Student: The target is a bacterial DUF1904 domain-containing protein: MPQLRFHGVTPARLAPVSRALIDQLSEATATARDEFTLECITTQYVFDGQLVDAFPFVEVLWFERGQKVRDLCAQSIAHAMNEAGYPEAESFFIALEPSGYYIAGKPLAQIADKPLAQDGSSDSA

The starting antibody Fv, numbered sequentially along each chain, is: VH: EVQLVQSGAEVKKPGSSVKVSCKASGGTSSVKIVSWVRQAPGQGLEWMGVIIIEISTANYAQKFQGRVTITADESTSTAYMELSSLRSEDTAVYYCARLVSLNSGFVLDYWGQGTLVTVSS VL: NFMLTQPHSVSESPGKTVTISCTRSSGSIRSSSIQWYQQRPGSAPTTVIYEDTKRPSGVPDRFSGSIDSSSNSASLTISGLKTEDEADYYCQSYLHPFNVVVFGGGTKLTVL

Modelled complex:
């Protein structure tokens, strides 16, 4: 389910780092590798009346897993982007509501009773 | 060569709690996710939950939510499972196992030896 | 949520071939890979098949896995049966996207 949308990042530069990135994200989230979608978005940027080069950034659409998991994923993304030649890349996370997510026309909330993750810091003792 | 060594068998009274330990050795950096599975006498395998060691973040099977707590101590490469409000039907062998993400799904590729927990009056 | 249904028991003679089925109750069997575990009495389970068809190092090639989309099932096939193959066998999948591990009910294999 996590969808990663790469803006200003070419497929030729993303592909060589993608295996290691998916490995790290999969471990950080306890989520199978094939649930991750890595998508290169073709964009045109405009500044001050002219077309300019895209600023690289990564949108992560996911179900919320807490700050600790998010931070670890963000670090993995930053590392992969640096290795792909985009050390300036930024990332942000957009949490989806399970009730608004559908599989074969059925909302996820009807398929599952509970969220995948809660903030683990509040449960650790 | 990864090994998972669990704490010894326990006999508990109904209503009490039990805490089982699972220590990783021999390549402990490869043990990043630990899962807990139980097996009542003569019964099948039942998944209880999982923990991501590095960040101590756990998820539980719905059946055990509210009674199970899974924790970890990264410095000792040890995971723990605590089950509260014990009942006679909680009598089982409790296993820890390394959970590894596959291209599709997960595998439990190394298992601890199991810990028998007996709940009796 | 879904269930994985296995026959309670199967038996066959040494040298013969046995097939153990694992049928998914809802959703496609292909939505997640199928693992197979062997458990001898008094021992922890060990993996004999992962990702539908793959064998870990040290597992004999007489163990094989397959998927049948039309019956929504997976199968573990053991050829050239040996007495040491007598064990309980479990299939395993997971519930997408919550990554919940799901076990089949288990099959007791007797080698007569």
């Amino acid at each position: 389910m996590p969808q990663l949308r790469f803006h200003g990042v070419t497929p030729a530069r993303l592909a060589p780092v993608s295996r290691a990135l998916i490995d790290q994200l999969s471990e950080a989230t306890a989520t199978a590798r094939d649930e991750f979608t890595l998508e290169c978005i073709t964009t045109q940027y405009v500044f001050d009346g002219q077309l300019v080069d895209a600023f690289p950034f990564v949108e992560v659409l996911w179900f919320e897993r807490g700050q600790k998991v998010r931070d670890l994923c963000a670090q993995s993304i930053a590392h992969a982007m640096n290795e792909a030649g985009y050390p300036e890349a930024e990332s942000f996370f957009i949490a989806l509501e399970p009730s608004g997510y559908y599989i074969a026309g059925k909302p996820l909330a009807q398929i599952a009773d509970k969220p995948l993750a809660q903030d683990g810091s509040s449960d650790s003792a | 060569e990864v090994q998972l060594v669990q704490s010894g068998a326990e006999v508990k009274k109904p209503g009490s709690s039990v805490k089982v330990s699972c220590k990783a050795s021999g390549g402990t950096s490869s043990v990043k996710i630990v899962s807990w599975v139980r097996q009542a006498p003569g019964q099948g395998l039942e998944w209880m939950g999982v923990i991501i060691i590095e960040i101590s973040t756990a998820n539980y099977a719905q059946k055990f939510q509210g009674r199970v707590t899974i924790t970890a101590d990264e410095s000792t490469s040890t995971a723990y499972m605590e089950l509260s409000s014990l009942r006679s039907e909680d009598t089982a062998v409790y296993y820890c196992a390394r959970l590894v993400s596959l291209n599709s799904g997960f595998v439990l590729d190394y298992w601890g030896q199991g810990t028998l927990v007996t709940v009796s009056s | 949520n879904f269930m994985l249904t296995q026959p309670h028991s199967v038996s066959e003679s040494p040298g013969k071939t046995v097939t153990i089925s694992c049928t998914r109750s809802s959703g496609s069997i292909r939505s997640s890979s199928i693992q197979w575990y062997q458990q001898r009495p008094g021992s922890a389970p060990t993996t004999v098949i992962y990702e539908d068809t793959k064998r870990p190092s040290g597992v004999p090639d007489r163990f094989s896995g397959s998927i049948d989309s039309s019956s929504n099932s997976a199968s573990l096939t053991i050829s050239g049966l040996k007495t040491e193959d007598e064990a309980d066998y479990y299939c395993q999948s997971y519930l997408h996207p919550f990554n919940v591990v799901v076990f089949g009910g288990g099959t007791k294999l007797t080698v007569l």

How does it sit?

Tutor: All structures and binding effects here are computed predictions, not measurements. Heavy CDR-H1 meets target E27 and A30, CDR-H2 reaches target K68, V69 and L72, and CDR-H3 pairs with the backbone of target R33 and D34. Light CDR-L3 contacts target E35 and a hydrophobic patch around L108.

Student: Light P97 rests against target F63 and L108. What does P97Y do?

Tutor: Predicted binding is much stronger, and this candidate becomes the parent for further substitutions. The pose shifts, and the tyrosine contacts target M1, Y101, I103 and L108 while its backbone hydrogen-bonds to E35. The larger ring probably fills this patch better.

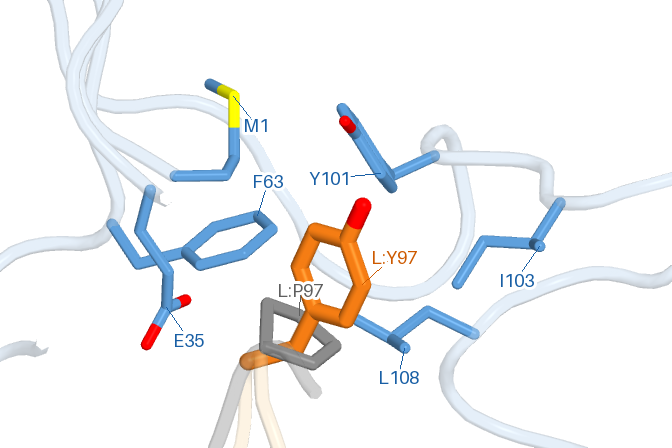
Light P97Y near target M1, Y101, I103 and L108, with the old side chain gray, the new orange and the target blue. The close-ups each come from a single predicted structure, whose polar contacts are dashed; the text follows the consensus of the predictions, so the two can differ.

Student: What about heavy S56Q and G105A with light F98Y? The serine has no steady contact, the glycine grazes target A32, and the phenylalanine lies against target L108, I111 and A112.

Tutor: This is expected to be a much weaker binder, with no reliable pose. A hydroxyl may suit that nonpolar surface poorly, but no substitution is isolated.

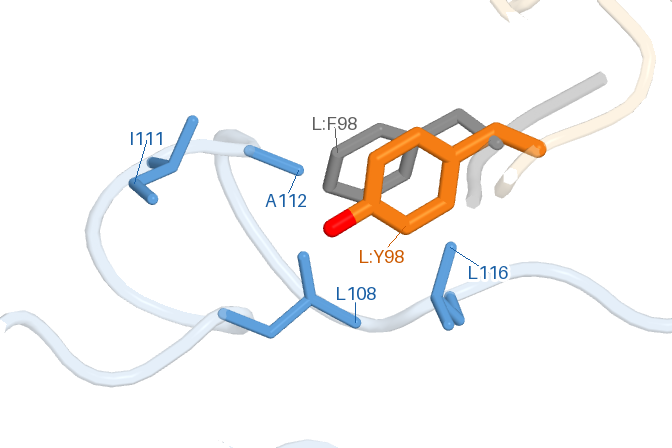
Light F98Y laid onto the parent's pose, near target L108, I111 and A112.

Student: Heavy S101 hydrogen-bonds to target S26. How does S101P fare?

Tutor: It is predicted to bind more weakly. Proline still touches target S26, but light Y94 and H96 lose hydrogen bonds to target A32 and D34. In this parent, packing apparently cannot replace the lost bonds.

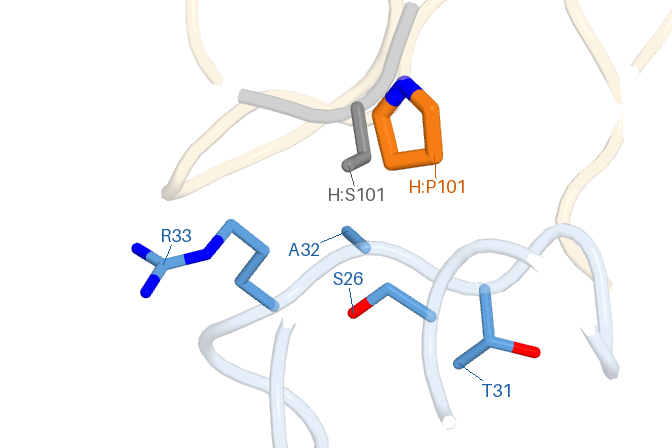
Heavy S101P beside target S26, T31, A32 and R33.

Student: Suppose heavy I55E and T57R join light Y97I? The isoleucine contacts target K68, V69 and L72, the threonine V69 and D119, and the tyrosine its hydrophobic patch.

Tutor: Predicted binding is far weaker, and the placement is uncertain. Adding charges near nonpolar residues and removing the ring could both contribute.

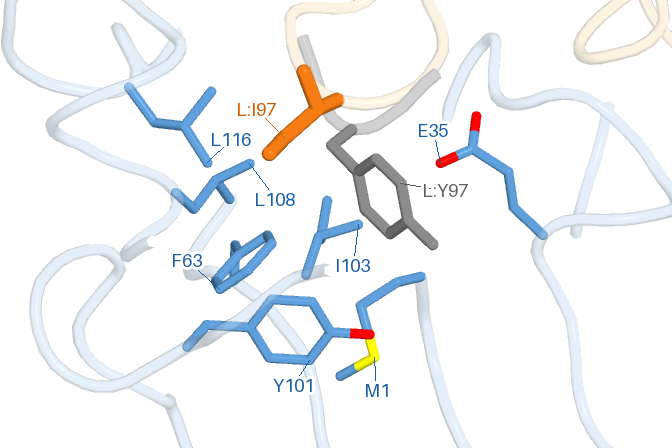
Light Y97I laid onto the parent's pose, near target M1, Y101, I103 and L108.

Student: And heavy L102N, S104R and F106Y? Respectively, the old residues pair with target R33's backbone, hydrogen-bond to D34, and cover A30 through A32.

Tutor: The candidate is predicted to bind much more weakly. No dependable pose emerges, so contacts cannot identify the cause.

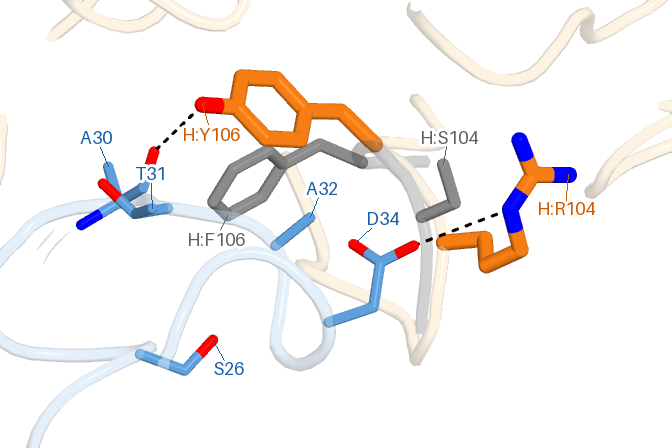
Heavy F106Y and S104R near target A30, T31, A32 and D34.

Student: Light H96 hydrogen-bonds to target D34 and lies against D34 and E35. What happens with H96R?

Tutor: Predicted binding is essentially unchanged, so the parent stays. Arginine forms a salt bridge with target D34 and still touches E35, plausibly trading one useful polar contact for another.

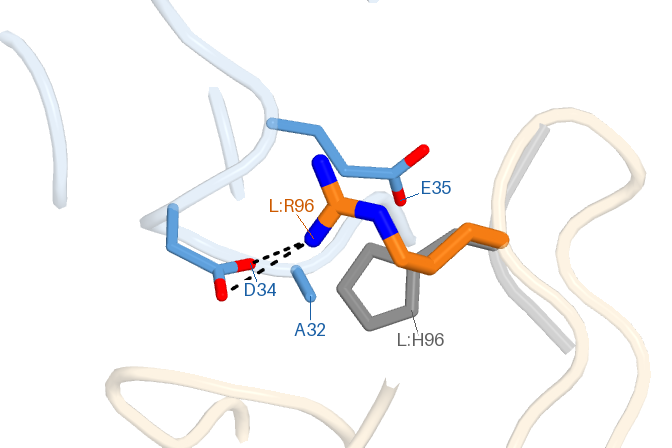
Light H96R beside target D34 and E35.

Student: Light N99 hydrogen-bonds to target E35 in the parent. What does N99S do?

Tutor: A much weaker binder is expected. Serine bonds to target A30's backbone instead, the pose moves, and light H96 stops packing against target D34. The hold on the acidic pair probably loosens.

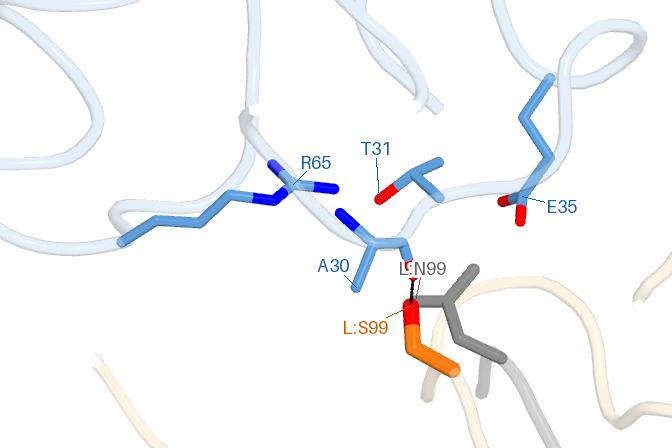
Light N99S near target A30, T31 and E35.

Student: And light N99V, replacing that same partner of target E35?

Tutor: Predicted binding is again much weaker. Valine leans on target A30 in a shifted pose, while light Y94 and H96 lose hydrogen bonds to target A32 and D34. Asparagine seems to steady this version of the loop.

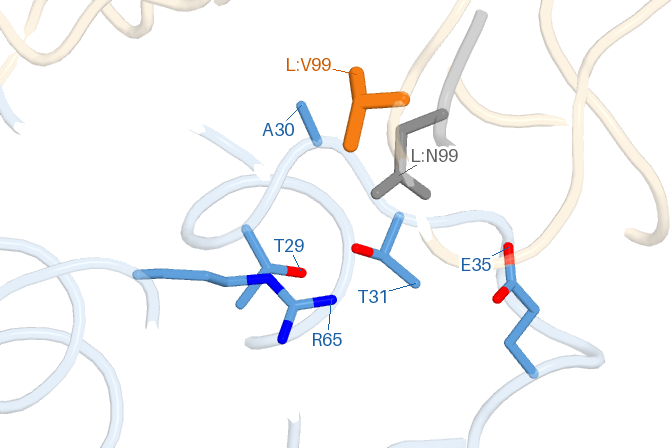
Light N99V near target A30, T31 and E35.

Student: What if light H96R and N99S, at those contacts with target D34 and E35, accompany heavy T57A, where threonine touches target V69 and D119?

Tutor: Predicted binding is about level with the parent, which stays. Alanine only brushes target V69, serine bonds to A30's backbone, and arginine makes its salt bridge with D34. That bridge may offset the serine's cost, though alanine's role is not separated.

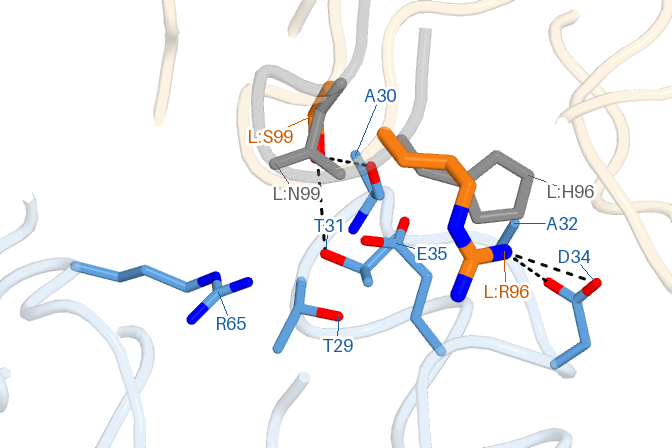
Light H96R and N99S near target A30, D34 and E35.

Student: How about heavy S101T and G105D with light S31T? Heavy S101 bonds to target S26, while the other two skim target A32 and D34, respectively.

Tutor: This candidate is predicted to bind far more weakly. Heavy T101 keeps its bond, but heavy S104 and light N99 lose theirs to target D34 and E35. The added aspartate might be repelled by that acidic pair, though any of the substitutions could contribute.

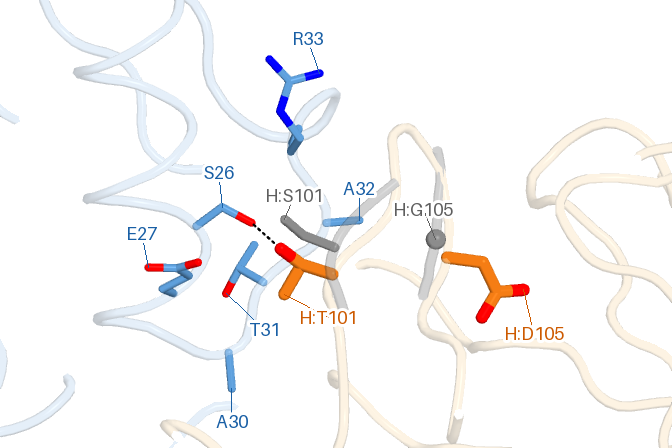
Heavy S101T and G105D near target S26, A30 and A32.

Student: Consider heavy N103D and F106V with light N99T. Heavy N103 bonds to target R33 and D34, heavy F106 covers target A30 through A32, and light N99 bonds to target E35.

Tutor: Predicted binding is weaker. Aspartate forms a salt bridge with target R33, valine scarcely reaches A30, and threonine bonds to A30's backbone. Lost hydrogen bonds to target S26, D34 and E35 may outweigh the gains.

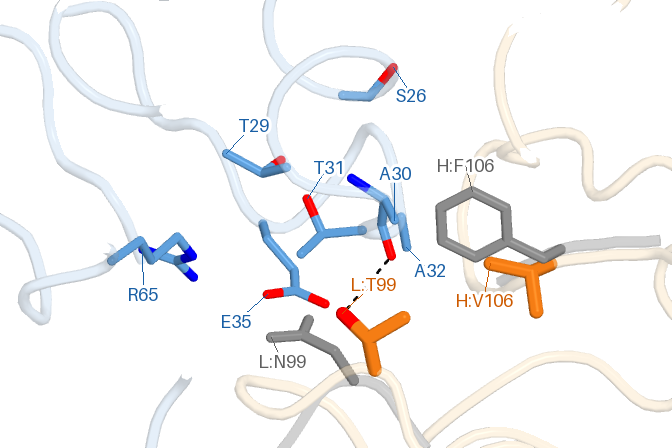
Light N99T and heavy F106V near target A30, T31, A32 and E35.

Student: What of heavy I55L and N59G with light Y94G? The isoleucine meets target K68, V69 and L72, the asparagine grazes Q118, and the tyrosine hydrogen-bonds to A32 and E35.

Tutor: It is expected to be a far weaker binder, without a trustworthy pose. Losing the tyrosine's bonds and adding flexible glycines are possible causes.

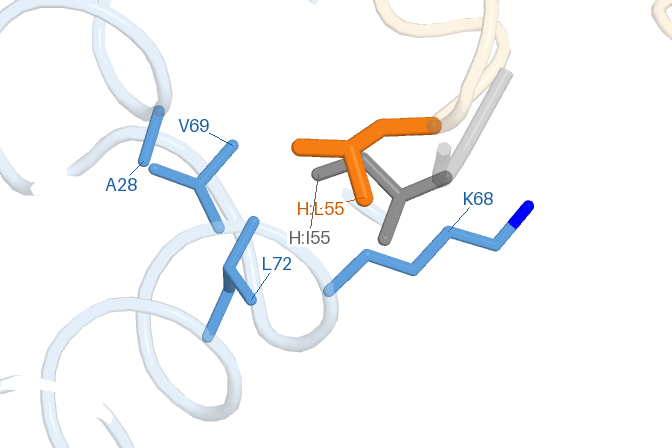
Heavy I55L beside target K68, V69 and L72.

Student: Heavy S104 hydrogen-bonds to target D34. What does S104N do alone?

Tutor: Predicted binding becomes much weaker. Asparagine makes only glancing contact with target A32 and D34, the pose shifts, and light H96 loses D34 too. The small hydroxyl probably fits where a longer amide cannot.

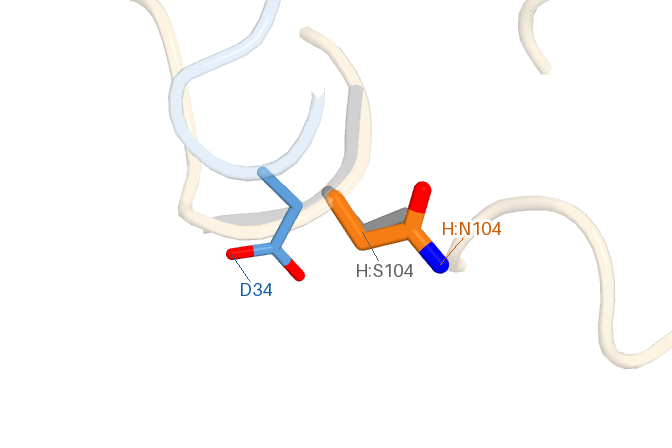
Heavy S104N beside target D34.

Student: And heavy S101P with light H96R and N99S, where the old residues bond to target S26, D34 and E35, respectively?

Tutor: This candidate is predicted to bind more tightly and becomes the parent, although none of these substitutions helps alone. In a shifted pose, proline rests against target S26 and E27, arginine engages both D34's charge and its backbone, and serine bonds to A30's backbone. They seem to suit a shared arrangement of the loops.

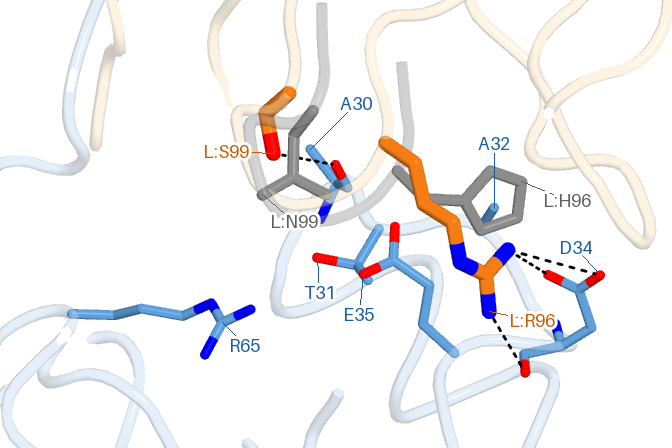
Light H96R and N99S among target A30, T31, D34 and E35.

Student: Heavy F106 now contacts target A30 and T31. What does F106V do?

Tutor: Predicted binding is stronger, so the substitution is kept. Valine hardly touches target A30, but light Y94 regains its bond to target A32 and light N1 pairs with target I111's backbone. Light R96 and S99 lose their bonds to the target backbone. Less bulk may let the light chain settle, though these mixed changes do not clearly explain the gain.

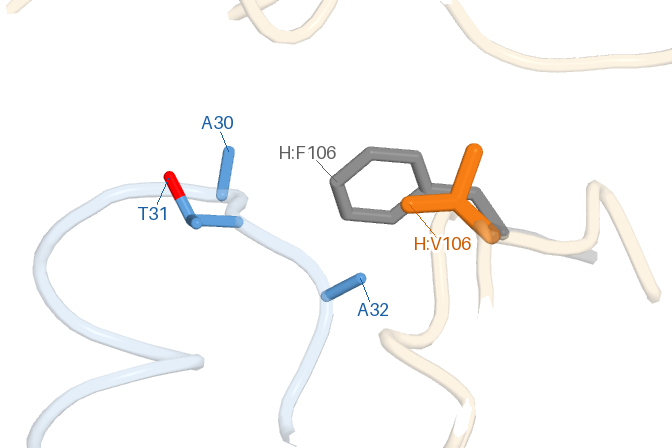
Heavy F106V beside target A30, T31 and A32.

Student: Which design is best overall?

Tutor: The one carrying heavy S101P and F106V with light H96R, P97Y and N99S, predicted to bind much more tightly than the start: VH: EVQLVQSGAEVKKPGSSVKVSCKASGGTSSVKIVSWVRQAPGQGLEWMGVIIIEISTANYAQKFQGRVTITADESTSTAYMELSSLRSEDTAVYYCARLVPLNSGVVLDYWGQGTLVTVSS VL: NFMLTQPHSVSESPGKTVTISCTRSSGSIRSSSIQWYQQRPGSAPTTVIYEDTKRPSGVPDRFSGSIDSSSNSASLTISGLKTEDEADYYCQSYLRYFSVVVFGGGTKLTVL

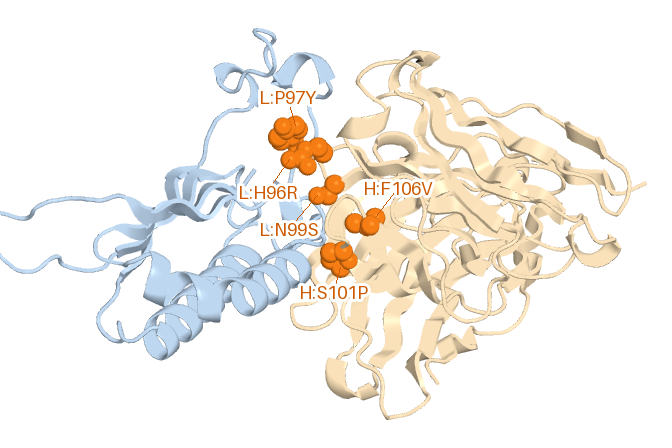
The whole final complex, with the target pale blue, the binder pale orange and side chains that differ from the start as orange spheres.

Student: What does this target want from a binder?

Tutor: The predictions favor a large aromatic at light 97, against target M1, Y101, I103 and L108, and polar partners for target D34 and E35: light Y94, light R96 and a small serine at heavy 104. Heavy P101 and light S99 are favored together with light R96, and in that setting valine beats phenylalanine at heavy 106.

The best design also keeps heavy K32's salt bridge with target E27, backbone pairing through heavy L102 and N103, and hydrophobic heavy I55 and light F98, though none is varied alone. The predictions argue against enlarging heavy S104, against replacing heavy S101 or light N99 in isolation and, less certainly, against adding charge beside hydrophobic patches or an acid near target D34.